A protein surface that mixes exposed hydrocarbon side chains with amides, hydroxyls and positive charges poses a double problem: a binder has to cover the nonpolar groups while making up for the water it strips from the polar ones. The site considered here, formed largely by loops, is such a surface. It belongs to an MnmG N-terminal domain-containing protein from Bacillaceae.

The target sequence, which may be one domain of that protein, is: MSEVIIIGGGVAGLSASIFTAKAGLKTTVFDFGPSQITRVSSVQNIPGFPNGIAGTEWIEQAKQQATKFNVEIKNEKVTELMKNDDGSFEVKTENGSYQAKYVIVATNVQKELLEPFGFTTEVNSRVPNGKAKAIINIPWTGETEVENLYLAGLITEIPSQTVVVAGQGAAVGITIASKEKGEPFMWHDL

The starting design is a 63-residue minibinder: SSELEKYLDWLKDNGVLDAEQREEALSLVLGSMEEYGIEDLNAKEYVEFFEFVIETYDIEIER

The predicted pose of the binder on its target:
Amino acid sequence: MSEVIIIGGGVAGLSASIFTAKAGLKTTVFDFGPSQITRVSSVQNIPGFPNGIAGTEWIEQAKQQATKFNVEIKNEKVTELMKNDDGSFEVKTENGSYQAKYVIVATNVQKELLEPFGFTTEVNSRVPNGKAKAIINIPWTGETEVENLYLAGLITEIPSQTVVVAGQGAAVGITIASKEKGEPFMWHDL
Amino acid sequence: SSELEKYLDWLKDNGVLDAEQREEALSLVLGSMEEYGIEDLNAKEYVEFFEFVIETYDIEIER
Repeated sequence: MSEVIIIGGGVAGLSASIFTAKAGLKTTVFDFGPSQITRVSSVQNIPGFPNGIAGTEWIEQAKQQATKFNVEIKNEKVTELMKNDDGSFEVKTENGSYQAKYVIVATNVQKELLEPFGFTTEVNSRVPNGKAKAIINIPWTGETEVENLYLAGLITEIPSQTVVVAGQGAAVGITIASKEKGEPFMWHDL
Repeated sequence: SSELEKYLDWLKDNGVLDAEQREEALSLVLGSMEEYGIEDLNAKEYVEFFEFVIETYDIEIER
């Protein structure tokens, strides 16, 4: 039983997962297919890496960090997302069905999972040519009109820069943690 | 597509990219198109999208 399910194990999803898990929420990430960052042999625009870092290395370290906080990472493709009558969510994969109180959708190519919820899409003006669409009117916190359903990453209008995507993922995780606790969640190392 | 490869080959032939960079650029552009749900682009659009991709990932190229 998971309290939070995150659909998408890329930059946004992994970033969110460490915050929900640190807050004591049982967190599962469904990861399927390679993240775009893994195509970059030397990512130059992440602070803390003055000589760059391979995208594969960054993702591997992010996964190790998530696992250290007891995030469960499952390599399964999500095929359906539904909201149950009691307000919980059911996430179906090719291998089973999973329930959660909170869901974060951090997938660009799987907007079809969100079709039953009727979110508005428009051309993403941050991408040239007018051929990419994003779900609009989603705040930085990832909150949607569907209670306990959050969006993170490039499915929204956020800038595509790695640290922006990671930061927005963290903000979503903090927002969920704060809602569950009924007060602002603050992570302090001492 | 053949239009993207022609453009990237032109960049390589003109010293903007070496062979390894040409392969990385191809993978990144195609992957970015998939990530955004873009099925195809014409030649001019590939140039614009390539510029967007190199800006997004801070890819070093020779100018």

All structures and changes in binding described here are computational predictions, with no laboratory measurement behind them. Each mutant is made from the baseline, the best design so far, and compared with it. Mutations are always in the binder, and target residues are labelled as such. The first baseline is the starting design, which cannot be placed reliably on the target.

The first mutant combines L28->Y, G31->H and S32->Y in helix 2 and is predicted to bind worse. Three aromatic rings add considerable bulk to about one turn of the helix. Neither the mutant nor the baseline has a dependable position on the target, so the loss cannot be traced to a contact or to any one mutation.

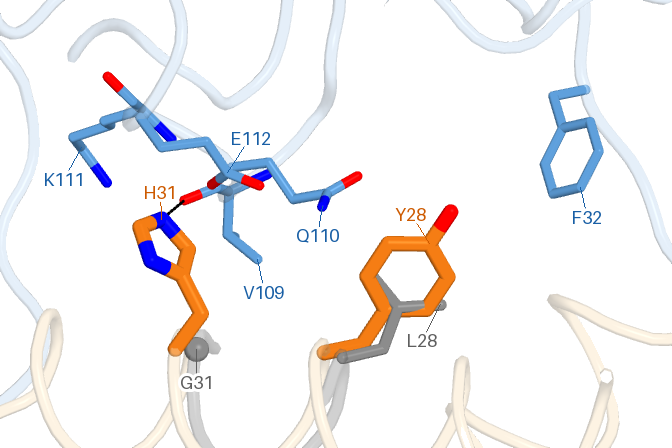
L28->Y and G31->H near target F32, V109, Q110, K111 and E112, with the old binder laid onto the new pose (old side chains gray, new ones orange, target residues blue). Only one of the repeated predictions is pictured each time, with dashes for its possible hydrogen bonds; the description keeps to bonds found in a majority of the models.

With S32->D alone, predicted binding is reduced. A small neutral hydroxyl on helix 2 gives way to a carboxylate, which is costly to remove from water and is a poor fit for the middle of a helix. Either property could matter, but the binding geometry remains uncertain.

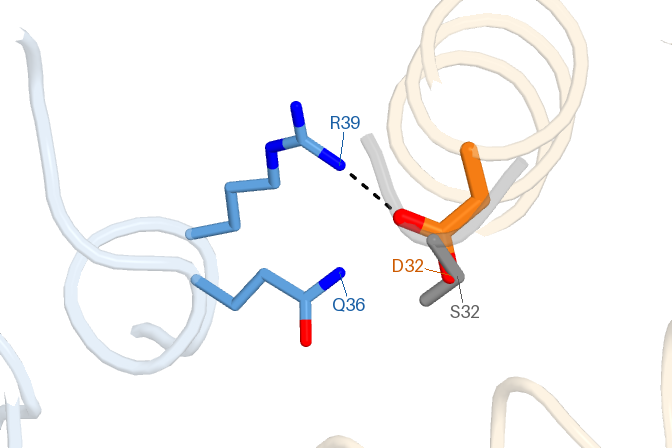
S32->D, shown with target Q36 and R39.

T56->L, in helix 3, comes out behind in the prediction. Leucine removes the threonine hydroxyl and extends a larger, wholly nonpolar side chain. The position may prefer something small or polar, although there are no trustworthy contacts to support that inference.

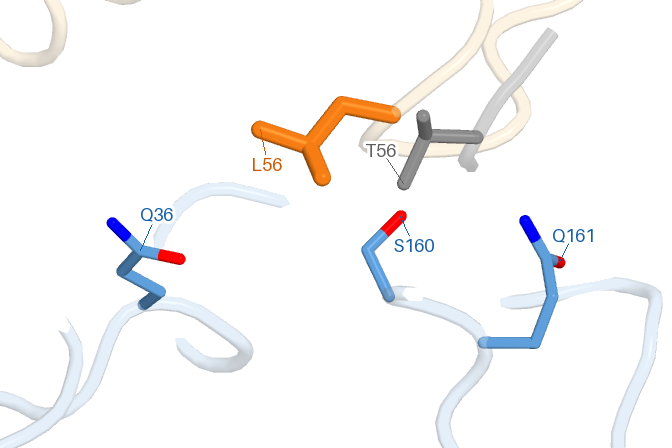
T56->L, shown with target Q36, S160 and Q161.

E62->N leaves predicted binding essentially unchanged and is not retained. The mutation removes a negative charge from the loop at the binder's C-terminal end. The asparagine makes no persistent contact with the target, which fits a position of little consequence to the interface.

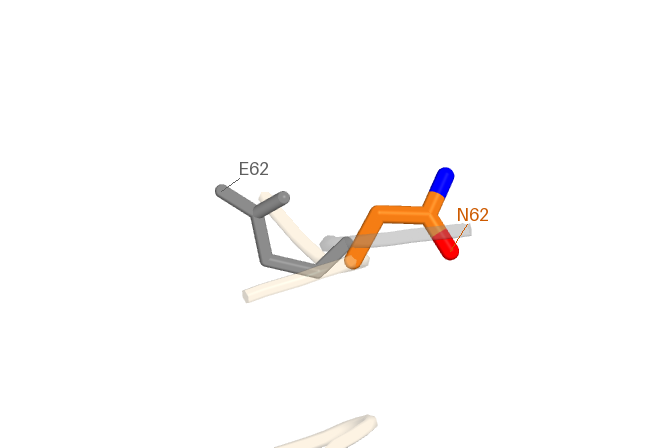
E62->N, with no target residue close enough to be drawn.

The L28->Q mutant is predicted to bind worse than the baseline. Glutamine is roughly as large as leucine and also suits a helix, so the loss of nonpolar surface on helix 2 is a plausible cause. The placement of both designs is too doubtful to show what that surface meets.

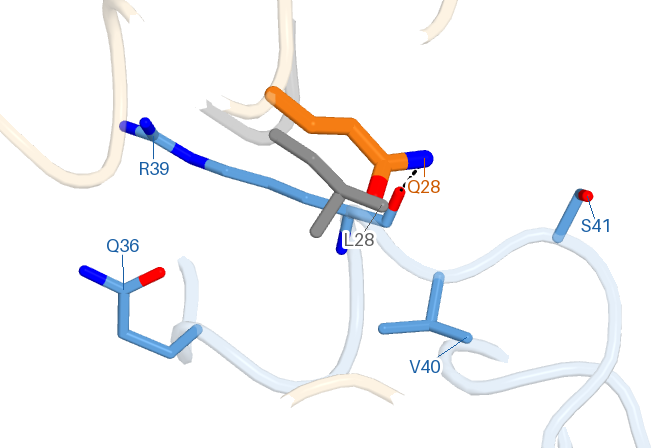
L28->Q, shown with target Q36, R39, V40 and S41.

F52->V, in helix 3, is predicted to diminish binding. Valine offers much less packing area than a phenyl ring, and its branching next to the backbone is less favorable in a helix. Without a reliable complex, an effect on the interface cannot be separated from one on the binder's fold.

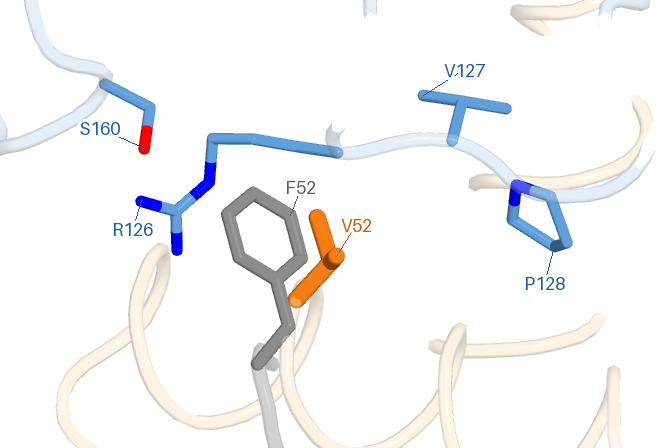
F52->V, shown with target R126, V127, P128 and S160.

I38->A, in the loop between helices 2 and 3, also comes out behind in the prediction. Trimming isoleucine to a methyl group may remove packing that steadies the loop or helps it meet the target. The mutant finds no well-defined binding position, so this reading is tentative.

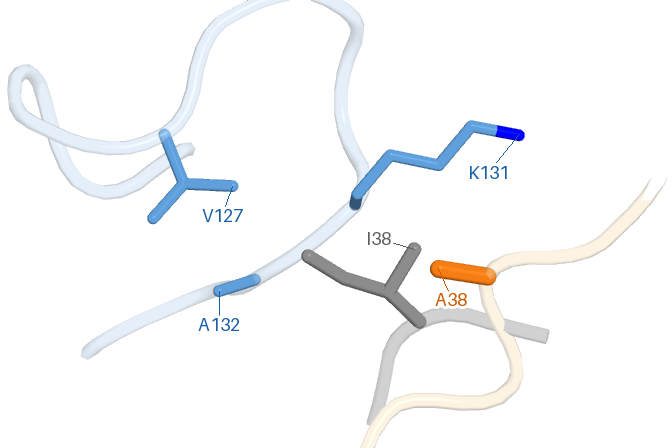
I38->A, shown with target V127, K131 and A132.

Combining L28->N in helix 2 with E45->L and F49->I in helix 3 reduces predicted binding. The mutant makes a nonpolar position polar, removes a charge and loses an aromatic ring, and its contacts are unresolved. The result agrees with that of L28->Q, but any of the three mutations could be responsible. The starting design is still the baseline.

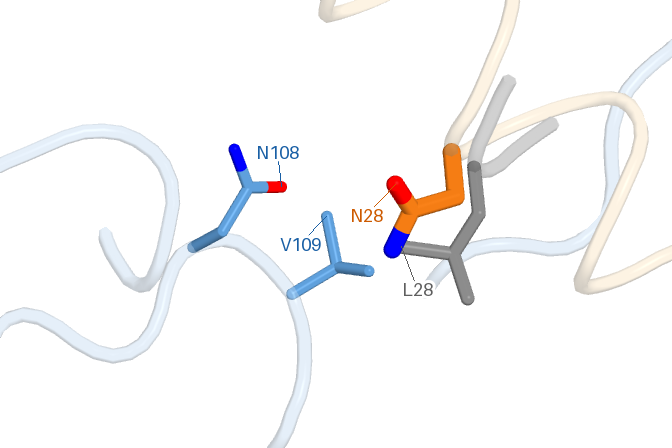
L28->N near target N108 and V109, with the old binder laid onto the new pose.

The mutant carrying E55->D and T56->S in helix 3, together with E62->N in the terminal loop, is predicted to bind far better. The binder now takes a defined position on the target. Its S56 makes a backbone hydrogen bond to target N45 and a further hydrogen bond to target S160, while its D55 lightly brushes target N45 and Q161. Binder N62 again has no lasting contact.

Since E62->N had little effect alone, the gain probably arises in helix 3, though the two mutations there are not separated. Serine keeps the hydroxyl of threonine without its methyl group, and aspartate keeps the charge of glutamate on a shorter arm. Both may allow a closer approach to the target's polar loops, an interpretation that also fits the loss with T56->L. All three mutations enter the baseline.

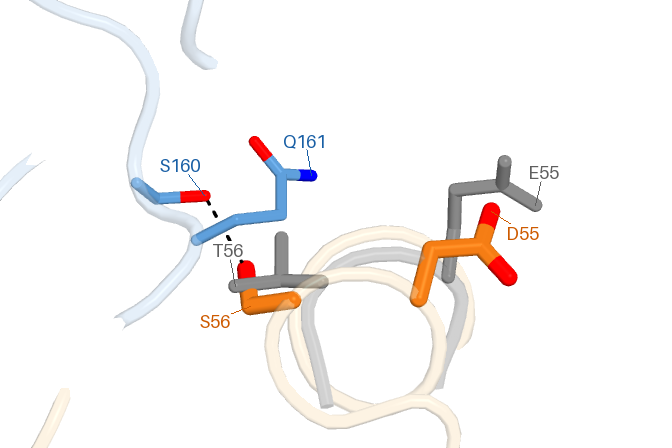
T56->S and E55->D, shown with target S160 and Q161.

E60->K, in the terminal loop, is predicted to boost binding and is carried forward. Glutamate and lysine both lie against target Q44, so the contacts do not explain the gain. Reversing a charge may ease repulsion within this strongly acidic binder, but no new salt bridge to the target appears.

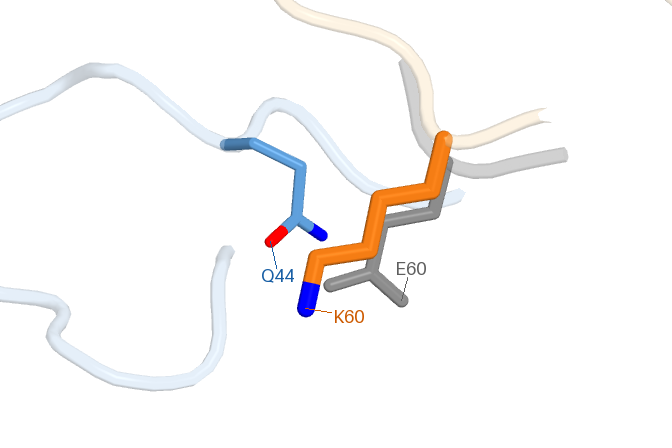
E60->K, shown with target Q44.

S32->H comes out far behind the new baseline in the prediction. The serine on helix 2 only grazes target Q36, whereas histidine packs against it, and binder S27 gains a backbone hydrogen bond to target R39. These added contacts do not account for a large loss. Taken with S32->D, the result suggests that the position suits a small neutral residue, and it shows that more contact need not mean better predicted binding.

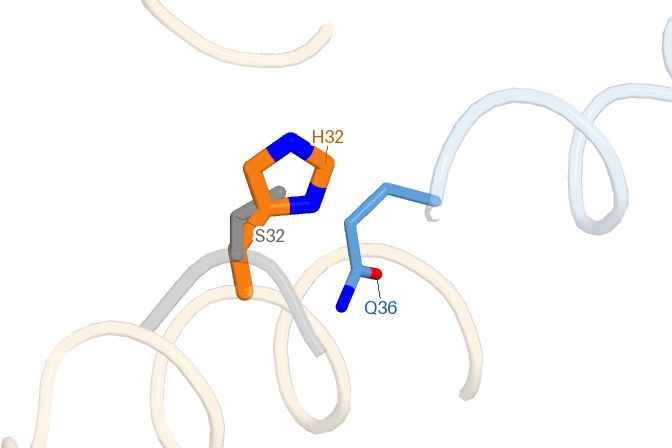
S32->H, shown with target Q36.

With F49->L in helix 3, predicted binding is sharply reduced. The phenylalanine rests against target V127, and with leucine in its place the binder no longer docks reliably. Leucine is also hydrophobic, so the size and flat shape of the ring appear to matter, whether for covering the valine or for supporting the binder's own helices.

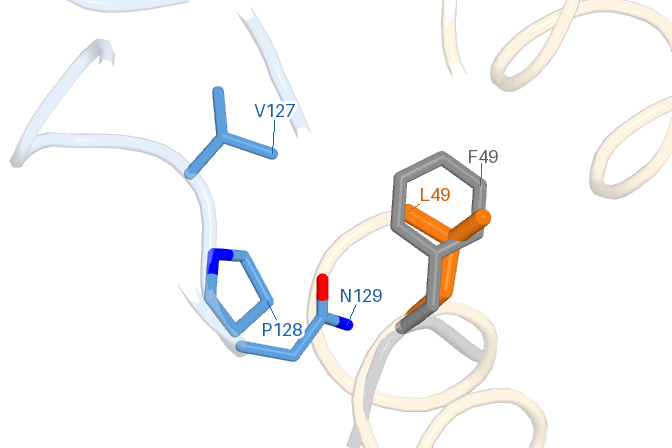
F49->L, shown with target V127, P128 and N129.

The D58->Q mutant, altered in the loop just after helix 3, is predicted to bind worse. Both side chains pack against target Q44 and N45, leaving no change of partners to explain the result. Glutamine is longer and uncharged, and it may suit the local turn of the backbone less well.

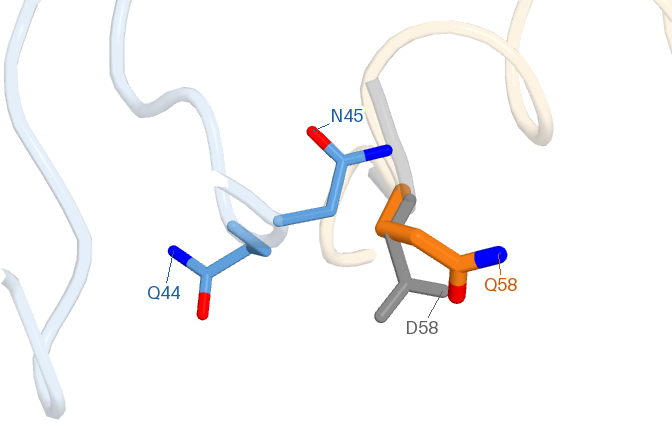
D58->Q, shown with target Q44 and N45.

At the same position, D58->G comes out ahead in the prediction and joins the baseline. Contact actually decreases: glycine only skims target Q44 and N45, and binder K60 no longer packs against target Q44. Backbone geometry offers a possible reason. The end of a helix often calls for a conformation that glycine adopts readily, aspartate tolerates and glutamine favors less, which matches the order seen here. Loss of charge alone is an unlikely cause, because glutamine removes the charge too.

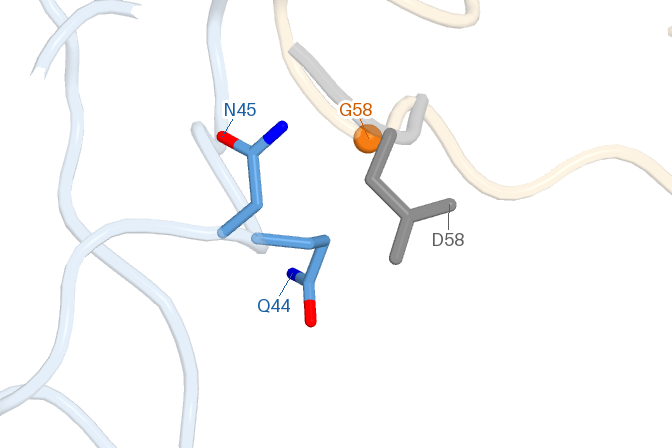
D58->G, shown with target Q44 and N45.

Together, L41->Y, Y57->R and G58->P are predicted to diminish binding greatly. In the baseline, the loop residue L41 lies against target N129. Binder Y57, at the end of helix 3, covers target I37, V40 and V43 and shares a hydrogen bond between backbones with target Q44. The mutant has no dependable placement. Arginine would bring a charge to that nonpolar patch, proline would constrain the turn where glycine skims target Q44 and N45, and tyrosine would add bulk to the other loop, but their separate effects are unknown.

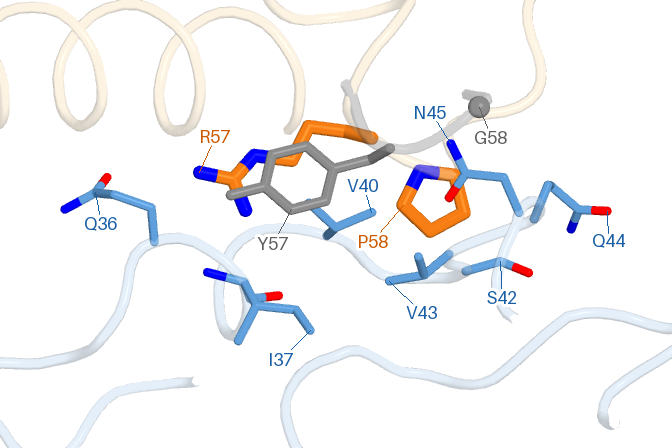
Y57->R and G58->P near target I37, V40, V43, Q44 and N45, with the mutant laid onto the earlier design's pose.

A mutant with L28->F, S32->N and Y36->R, all in helix 2, is predicted to bind far worse. Before mutation, binder L28 packs against target R39 and V40, binder S32 has a backbone hydrogen bond to target Q36, and binder Y36 sits on target V127, A132 and L154. Afterward, the complex is too uncertain to assign contacts. A charged arginine is a poor match for three nonpolar partners, though the larger residues at binder positions 28 and 32 may also crowd the interface.

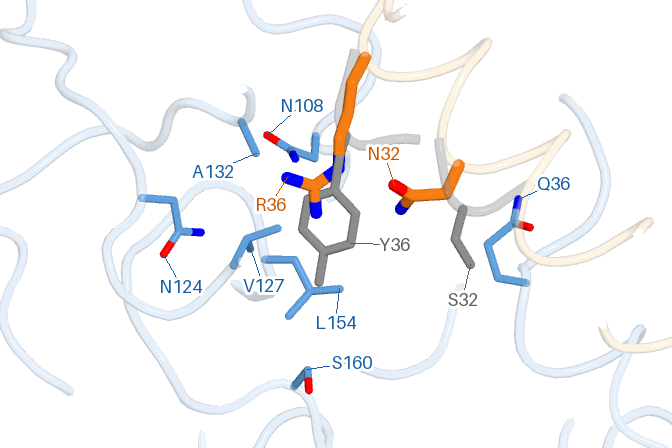
Y36->R and S32->N near target Q36, N108, V127, A132 and L154, with the mutant laid onto the earlier design's pose.

For S27->L and Y36->L in helix 2 combined with F49->I in helix 3, predicted binding is greatly reduced. Leucine cannot reproduce the serine's side-chain hydrogen bond to target R39, and the other mutations remove two rings that both touch target V127. The binder again lacks a well-defined position. The earlier F49->L result suggests that losing that ring could be enough, but this mutant does not isolate it.

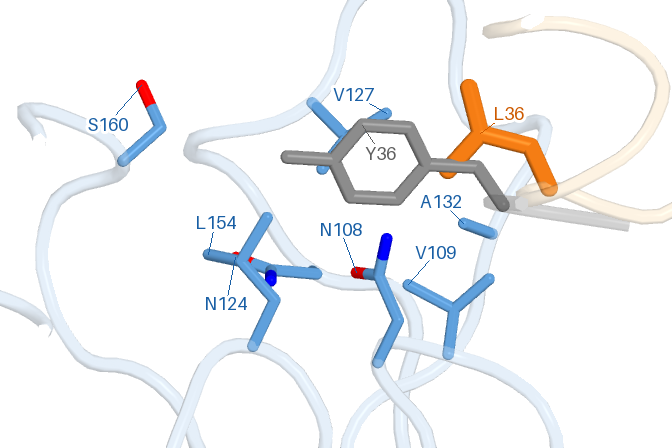
Y36->L, shown with target residues including V127, A132 and L154.

E35->Q, in helix 2, comes out about level in the prediction, and the baseline is kept. The glutamate packs against target Q36 and N108, with a backbone hydrogen bond to the latter. Glutamine keeps both packing partners and adds target L154, while the hydrogen bond shifts to the backbone of target V109. The negative charge thus appears dispensable, perhaps because the position works through its shape and its main chain.

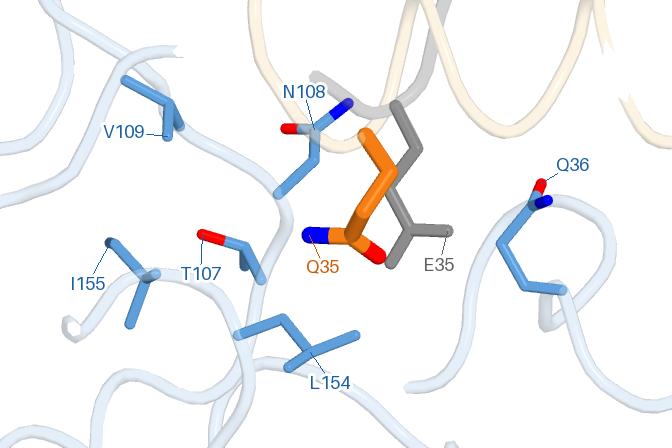
E35->Q, shown with target residues including Q36, N108, V109 and L154.

The best design overall is the baseline established by D58->G, which also carries E55->D, T56->S, E60->K and E62->N. It is predicted to bind far better than the starting design, and its interface is modelled with confidence.

Its sequence is: SSELEKYLDWLKDNGVLDAEQREEALSLVLGSMEEYGIEDLNAKEYVEFFEFVIDSYGIKINR

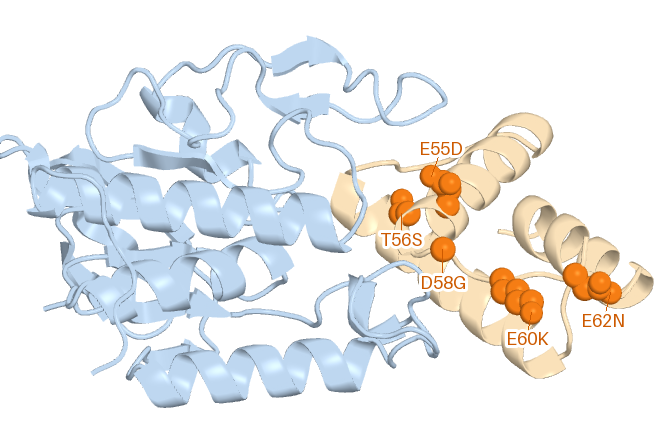
The final complex, with the target in pale blue, the binder in pale orange and the side chains that differ from the start as orange spheres.

The predictions favor a binder that covers two nonpolar patches with large hydrophobic side chains. Around target V127, P128, A132 and L154, these are the rings of binder Y36, F49 and F52, assisted by I38. Around target I37, V40 and V43, they are binder Y57, L28 and I59. Single mutations support keeping the ring at binder position 49 and, less directly, keeping F52, I38 and L28, whose mutants were judged without a reliable complex. The case for binder Y36 and Y57 rests on their contacts and on combined mutations.

Around those patches, the predictions favor polar groups that meet the target's own. Binder S56 hydrogen bonds to target N45 and S160, and binder D55 to target Q161. Binder E24, S27 and E48 hydrogen bond to target S41, R39 and N129, respectively, and binder E45 forms a salt bridge with target K131, although none of these bonds is tested in isolation. Small residues are preferred at several binder positions, namely serine at 32 and 56 and glycine at 58. Lysine is preferred to glutamate at 60, and 35 accepts either glutamate or glutamine. The changes to avoid, by these predictions, are added bulk at 32 or 56, glutamine at 58, and smaller, polar or charged replacements for the side chains that cover the nonpolar patches.